User: A phenylalanine set among acidic loop residues marks this site on the self-protective colicin-like immunity protein from Actinomycetes.

Target: MVLAEMLRPPLDEFLTGELDDSVCAQLLTAIEQLQTGRRYFTYNAFNVLLDAELDTATVEDEFDVDRQTTVALNEFRTLLRFLKGS

Starting antibody Fv: VH: QVQLQQSGPRLVRPSQTLSLTCAISGDSDESVRIYWSWIRQSPSRGLEWLGRTLLEGGRSDDYAVSVKSRITVNPDTSRNQFTLQLNSVTPEDTALYYCARVRKGPFSSKRAFDYWGQGTLVTVSS VL: QSALTQPASVSGSPGQSITISCTGTSSTIGGRKAISWYQQHPDKAPKVLLYEVSKRPSGVSSRFSGSKSGNTASLTISGLQAEDQADYHCSSFNRDKIYVFGGGTKLTVL

Backbone model:
């Protein structure tokens, strides 16, 4: 149930459509280095916000910002590590 | 505060390359994306967006279809500036050229040019 | 010519309200939130008045308001003042990551 809630649009669309080894490594490094504040990444159709203060990661649709998925930062990191190991 | 200062030649001969520089005073901010654009204005075409770049961390250089084959927008992060190169100019490229900024934060559809350079009138003539 | 169509000119008297239209398509206006308006005085760079159809940046008078209906965005200036005499431009950001502008509207305050 919790995993199904995490894998909903646009997060699932980002993971299947834009996540490659380079993007995955970039985001994992950014999570490791994130101590305070926020980091905001722009990809082709989606953006990713890492927020140290809220301890969250958000994937938003570039063209409809109301489409967004927010998960806990540690859950996002775990998801990225799983997909890298696949 | 952000200021955009333009420089470059005001007269260019047909078939040559138009080259303009926009110098930026202000800090980077990794919590937002800041896009740097070139826009030109002429009596016959009004305002015309030409292209944009990011100074850091970008995959996205986007160019207007009408100039895509001739244009490059080059970031120079070390000097906090960016340039326009427009190849093979004709008299139709005569215009007032502006550089301009868009600041996009998370959860915002804000795509407005909030800071503009002073403008550089470029004449393409023999 | 311009991807967005604006009237070439409009006029009004001090104290009146006027509206400037900006018409496109579903791909440039109707389906877009990233619609902006700029004011440009002679020999000056444009200055943003509105973004996201109707939002005002800090320092822009509440006399400027914006709306969208169908494929037409509108800028309304209430309480017209002499300093409002300027050119007005609309723009949008489309799904091809391209900005388009209207042809501009010259506002004369009589």
């Amino acid at each position: 149930m919790v995993l199904a809630e995490m894998l909903r649009p646009p997060l699932d669309e980002f993971l299947t459509g834009e996540l490659d080894d380079s993007v995955c490594a970039q985001l994992l490094t950014a999570i490791e280095q994130l101590q305070t504040g926020r980091r905001y990444f722009t990809y082709n159709a989606f953006n990713v916000l890492l927020d140290a203060e809220l301890d969250t990661a958000t994937v938003e649709d570039e063209f409809d910002v109301d489409r967004q998925t927010t998960v806990a930062l540690n859950e996002f990191r775990t998801l990225l590590r799983f997909l890298k190991g696949s | 505060q952000v200021q955009l200062q333009q420089s470059g030649p005001r007269l260019v001969r047909p078939s040559q390359t138009l080259s303009l520089t926009c110098a930026i005073s202000g800090d980077s901010d990794e919590s937002v994306r800041i896009y740097w654009s070139w826009i030109r204005q002429s009596p016959s075409r009004g305002l015309e967006w030409l292209g944009r770049t990011l100074l850091e961390g970008g995959r996205s250089d986007d160019y207007a279809v009408s100039v895509k084959s001739r244009i490059t927008v080059n970031p120079d992060t070390s000097r906090n500036q960016f340039t326009l190169q427009l190849n093979s100019v004709t008299p139709e490229d005569t215009a007032l050229y502006y550089c301009a900024r868009v600041r996009k934060g998370p959860f915002s559809s804000k795509r407005a040019f909030d800071y503009w350079g002073q403008g550089t009138l470029v004449t393409v003539s023999s | 010519q311009s991807a967005l169509t604006q009237p070439a000119s409009v006029s009004g008297s001090p104290g009146q309200s006027i509206t400037i239209s900006c018409t496109g398509t579903s791909s440039t206006i109707g389906g877009r939130k990233a619609i902006s308006w700029y004011q440009q005085h002679p020999d000056k760079a444009p200055k943003v008045l509105l973004y996201e159809v109707s939002k005002r940046p800090s320092g822009v008078s509440s006399r400027f308001s914006g709306s969208k209906s169908g494929n037409t965005a509108s800028l309304t200036i209430s309480g017209l003042q002499a300093e409002d005499q300027a050119d007005y431009h609309c723009s949008s950001f489309n799904r091809d990551k391209i900005y388009v502008f209207g042809g501009g509207t010259k506002l004369t305050v009589l």

Expert: All structures and outcomes here are model predictions, not experimental results. HC and LC mark the heavy and light chains, and each chain is numbered sequentially.

User: Does HC S31Y+P106M+S109I hurt binding?

Expert: Yes, predicted binding suffers. HC P106 rests against target Y40 and L49, while both serines only graze the target. The variant cannot be placed reliably; added bulk may be responsible, but no edit is isolated.

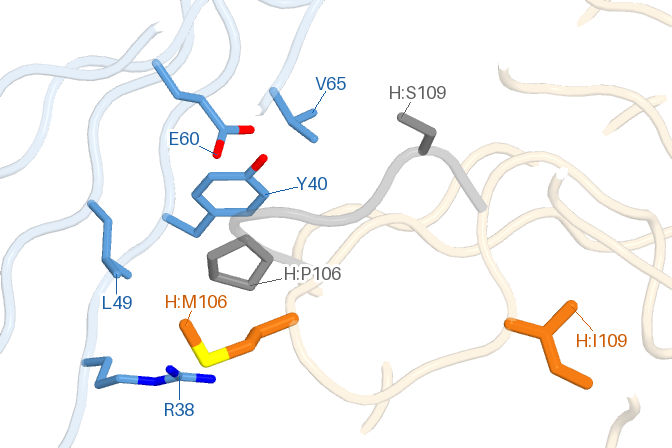
HC P106M+S109I overlaid on the earlier pose, with old side chains gray, new ones orange, and target R38, Y40, L49, E60 and V65 blue. These views use one predicted model apiece and draw its polar contacts as dashes; the text counts only contacts that most of the models share.

User: Does HC S108N bind better or worse than the start?

Expert: Worse; modelled binding drops. The serine just brushes target V65, and the variant has no dependable pose to explain the loss.

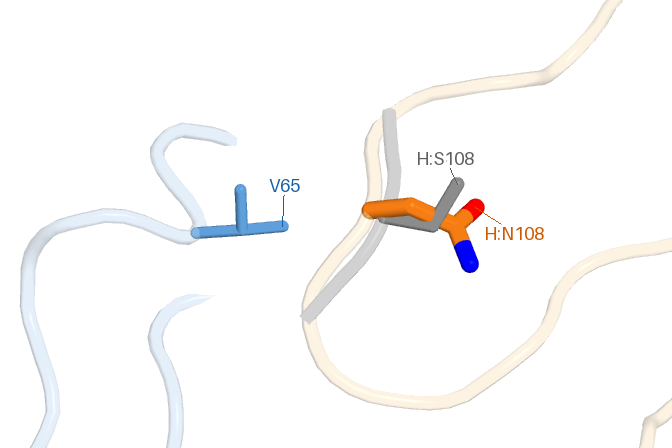
HC S108N beside target V65.

User: Does HC V32K outperform the start?

Expert: No, it is predicted to underperform. The valine hardly meets target Y40. A long, charged lysine might unsettle CDR-H1, but its placement is uncertain.

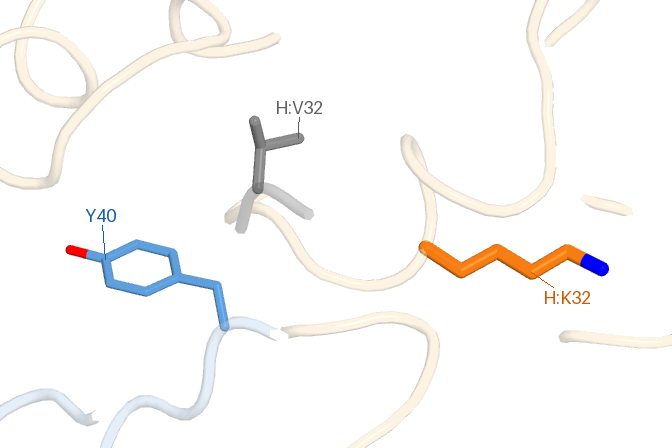
HC V32K overlaid on the earlier pose near target Y40.

User: Would HC R33Q make the binder better?

Expert: Probably, yes, by a large predicted margin. Arginine hydrogen-bonds to the backbone of target Y40; glutamine bonds to target T42 instead, still lying against both. A shorter, neutral amide seems to suit this strand. This becomes the working design.

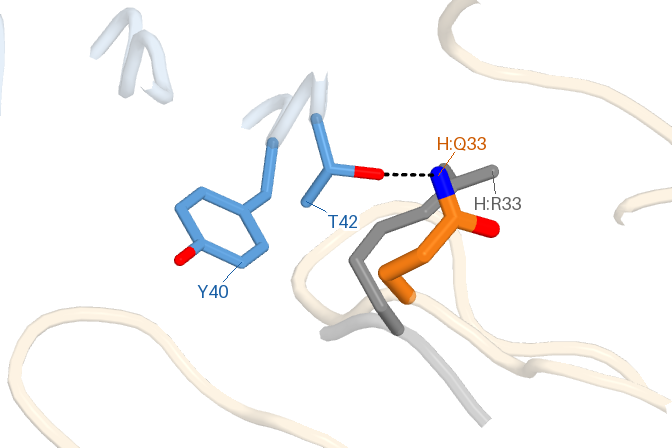
HC R33Q with target Y40 and T42.

User: What happens to binding with HC Y35F?

Expert: Predicted binding stays put. Removing the hydroxyl trades a hydrogen bond to target T42 for packing against it, apparently an even exchange. The edit is not kept.

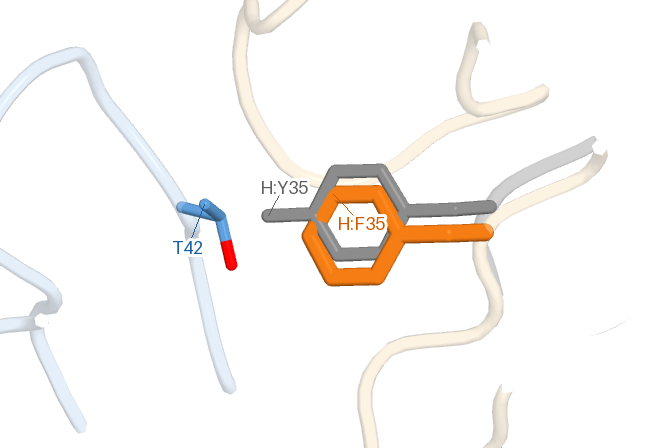
HC Y35F beside target T42.

User: Before I order LC F93A, does it hurt?

Expert: Yes, computed binding suffers. The ring only skims target E62 and F63, but without it LC K97 loses its bond to the target N44 backbone and its packing against F63. The ring may brace CDR-L3.

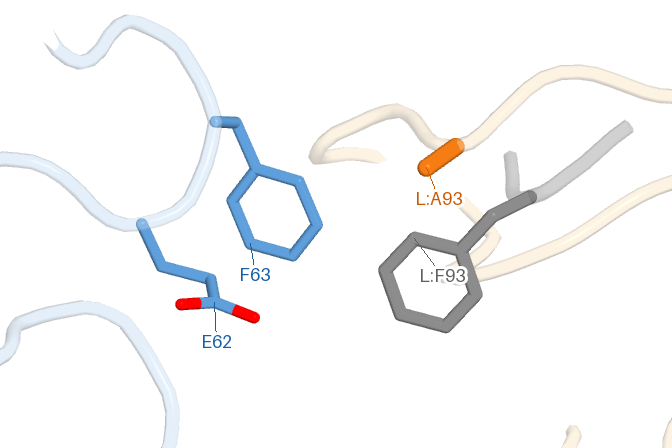
LC F93A with target E62 and F63.

User: Is HC E30L better or worse than the working design?

Expert: Better; predicted binding improves, and the edit stays. Leucine gives up the salt bridge to target R39 but still lies against it, keeping the backbone hydrogen bond with target Y40. Nonpolar contact with arginine's stem may matter more here than charge pairing.

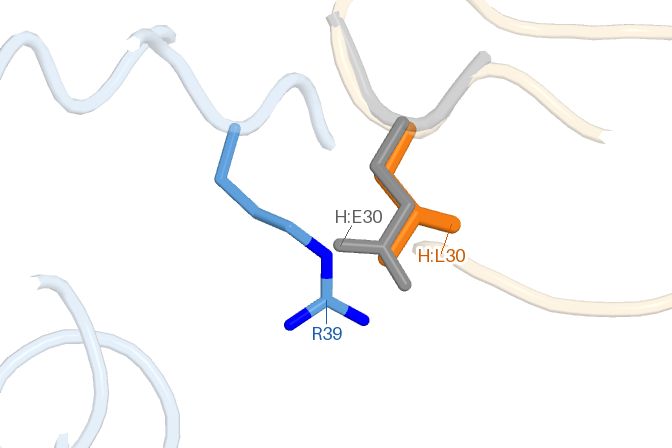
HC E30L beside target R39.

User: Does LC R32Q outperform the working design?

Expert: No, they are predicted to perform alike, so arginine remains. Its glancing contact with target F63 disappears and seems dispensable.

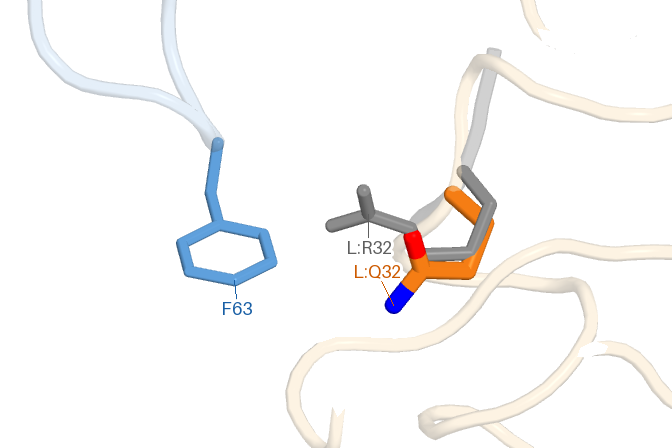
LC R32Q near target F63.

User: Would HC R59T + LC R32V+K97Y help?

Expert: Probably not; the prediction is far worse. HC T59 keeps the backbone bond with target T42 but loses the salt bridge to D20. LC Y97 loses lysine's bond to the target Y43 backbone, and LC V32 makes no lasting contact. Shedding positive charge near an acidic surface is a plausible cause, though this trial cannot separate the edits.

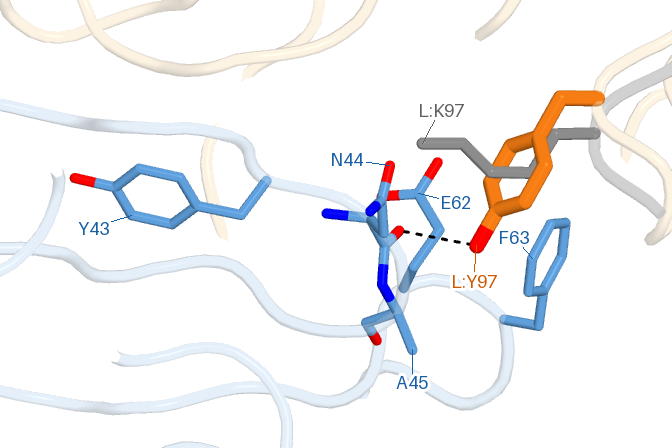
LC K97Y with target Y43, N44, A45, E62 and F63.

User: What happens with HC L30Q+G58T + LC R95Y?

Expert: Predicted binding decreases sharply. HC Q30 adds a hydrogen bond to target R39, and LC Y95 still meets target F63. However, HC T58 loses glycine's light contact with target F41 through Y43, HC Q33 and G57 lose their bonds to target T42, and HC R59 loses target D20. Threonine may distort CDR-H2, but it is not tested alone.

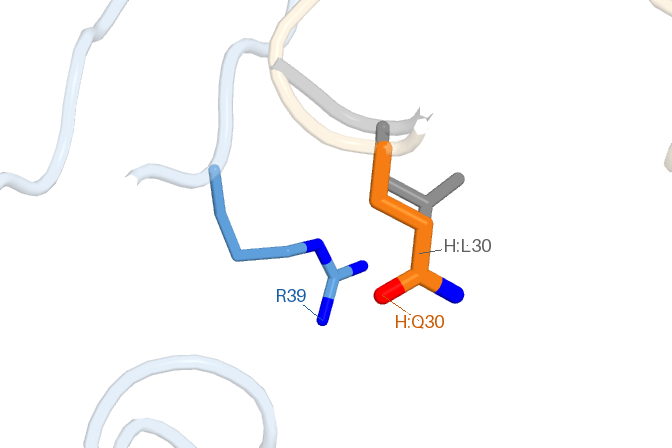
HC L30Q beside target R39.

User: Does HC L30D hurt?

Expert: Yes, modelled binding suffers. The salt bridge to target R39 returns, while HC S31 loses contact with target R38. Both acids trail leucine, supporting a nonpolar preference here.

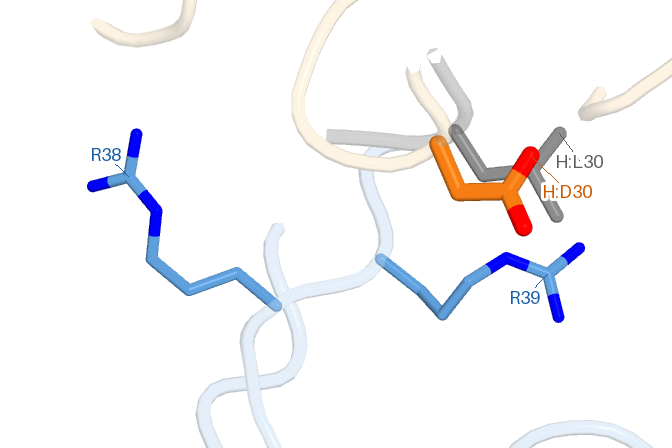
HC L30D with target R38 and R39.

User: Is HC G57Y better or worse?

Expert: Worse; expected binding drops. Tyrosine reaches target Q26 but forfeits glycine's backbone hydrogen bond with target T42. That pairing may need glycine's small size or flexibility.

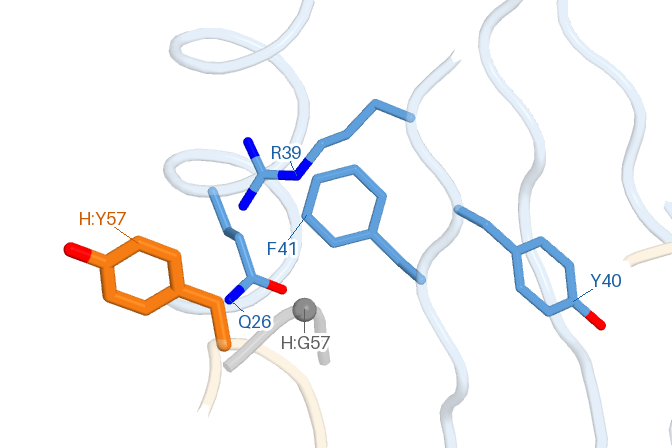
HC G57Y with target Q26, R39, Y40 and F41.

User: Does HC R59V+P106A + LC K97L outperform the working design?

Expert: No, it falls far behind in the prediction, with no reliable pose. Valine cannot make HC R59's salt bridge to target D20, alanine offers target Y40 and L49 less surface, and leucine lacks LC K97's amine for bonding to the target Y43 and N44 backbone. Any of these could contribute.

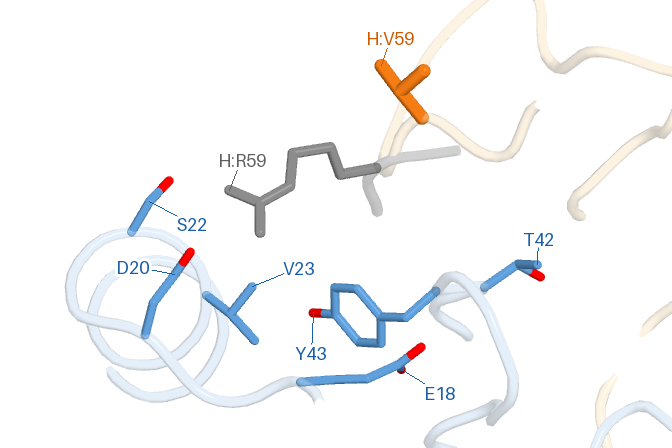
HC R59V with target E18, D20, S22, V23, T42 and Y43.

User: Would HC Q33R make it better?

Expert: Probably not; computed binding looks far worse. Arginine regains the target Y40 backbone bond and adds contact with target F41, but loses the bond to T42. This reversal reinforces the case for glutamine.

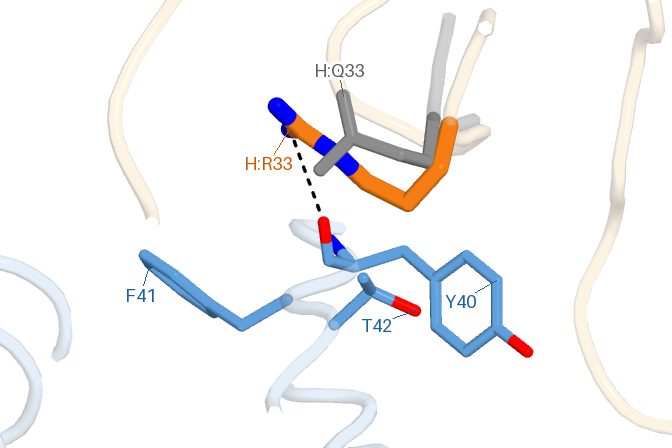
HC Q33R with target Y40, F41 and T42.

User: What happens with HC S108T?

Expert: Predicted binding decreases. Both residues merely brush target V65, so the contacts do not explain why.

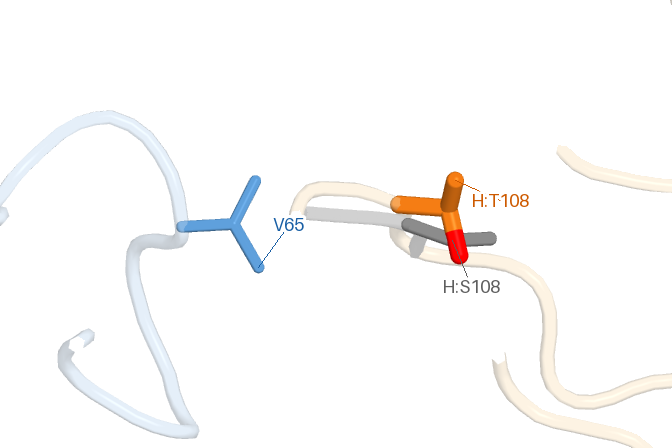
HC S108T beside target V65.

User: Before I order HC Y35F + LC R32Q+N94P, does it hurt?

Expert: No, it is predicted to help, and all three edits carry forward. HC F35 loses the hydroxyl bond to target T42 and sits against T42 and E62. Both LC positions give up faint contact with target F63.

Elsewhere, HC R52 gains a salt bridge to target E62, HC R59 a backbone bond with target N44, and HC P106 contact with target R38, while LC K97 releases target Y43 and N44. The first two edits were neutral alone on earlier designs, so proline's stiffening of CDR-L3 or the combination may be responsible.

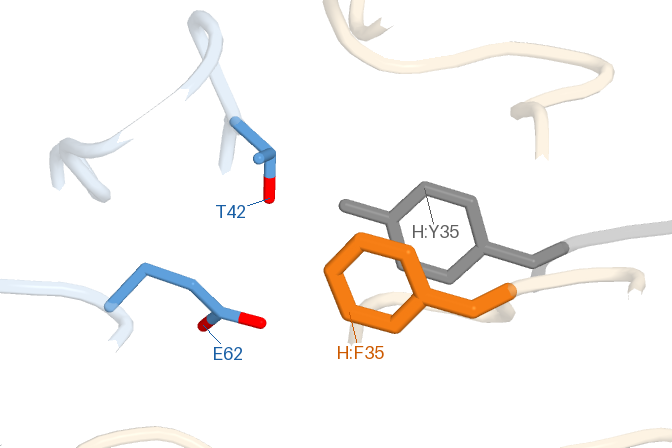
HC Y35F with target T42 and E62.

User: Is HC S108H better or worse?

Expert: Far worse in the prediction. Histidine presses against target V65, and the contacts around target E62 rearrange: HC F35 and R52 let go as HC K104 moves in. HC Q33 shifts its bond to the target T42 backbone. Asparagine, threonine and histidine all trail serine, suggesting little spare room.

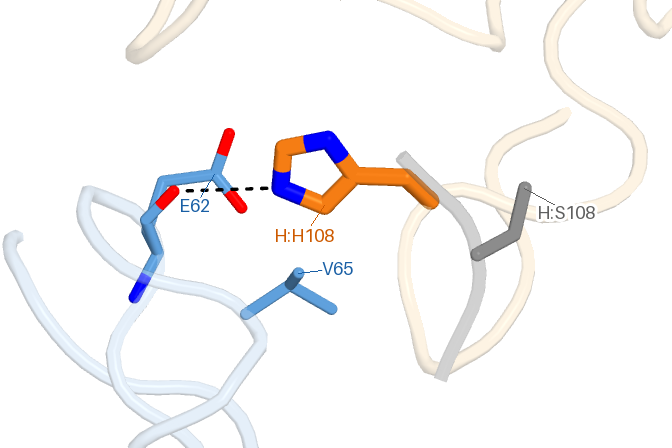
HC S108H with target E62 and V65.

User: Does HC S31N+G58R+F107Y outperform the working design?

Expert: No, predicted binding is much weaker. HC N31 gains a bond to the target R38 backbone, HC Y107 keeps phenylalanine's contacts, and HC R58 only skims the target. Despite other new backbone bonds, HC Q33 loses its bond to target T42, and HC F35 and R52 lose target E62. Both trials replacing HC G58 fare badly, but neither isolates it.

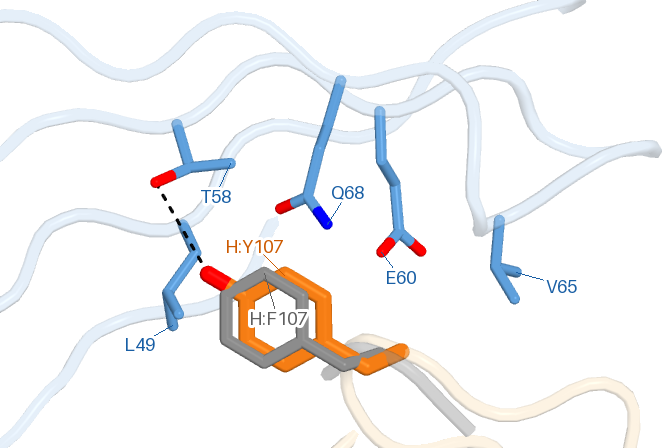
HC F107Y with target L49, T58, E60, V65 and Q68.

User: Which design is best overall?

Expert: HC E30L+R33Q+Y35F + LC R32Q+N94P, predicted to bind far better than the start, with a confidently modelled interface.

Final design: VH: QVQLQQSGPRLVRPSQTLSLTCAISGDSDLSVQIFWSWIRQSPSRGLEWLGRTLLEGGRSDDYAVSVKSRITVNPDTSRNQFTLQLNSVTPEDTALYYCARVRKGPFSSKRAFDYWGQGTLVTVSS VL: QSALTQPASVSGSPGQSITISCTGTSSTIGGQKAISWYQQHPDKAPKVLLYEVSKRPSGVSSRFSGSKSGNTASLTISGLQAEDQADYHCSSFPRDKIYVFGGGTKLTVL

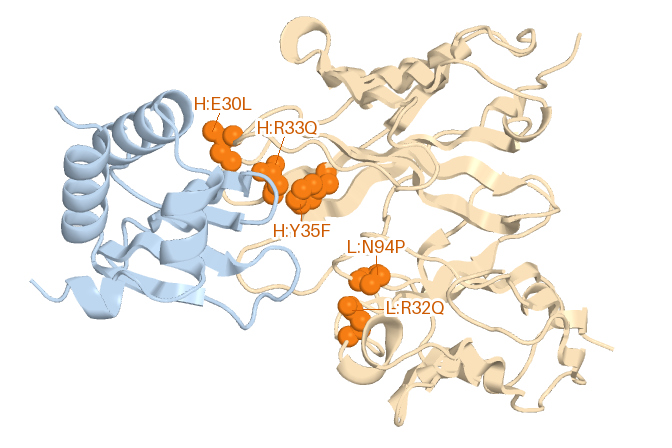
The final complex, with the target pale blue, the binder pale orange and changed side chains as orange spheres.

User: What does this target want from a binder?

Expert: Along the target's R39 to T42 strand, the predictions favor leucine over an acid at HC 30, glutamine over arginine at HC 33, and backbone pairing from HC G57 and R59. Either phenylalanine or tyrosine fits at HC 35.

In the best model, positive side chains meet the target's acids: HC R59 pairs with E18 and D20, HC K104 with E60, HC R52 and R111 with E62, LC R95 with D61, and LC K33 with D66. Nonpolar HC P106 and F107 cover target L49, while LC F93 and I98 meet target F63. Most of these are not tested individually.

The predictions argue against enlarging HC S108, putting tyrosine at HC 57 or lysine at HC 32, and removing the LC F93 ring. Less certainly, they favor keeping HC G58, HC R59 and LC K97.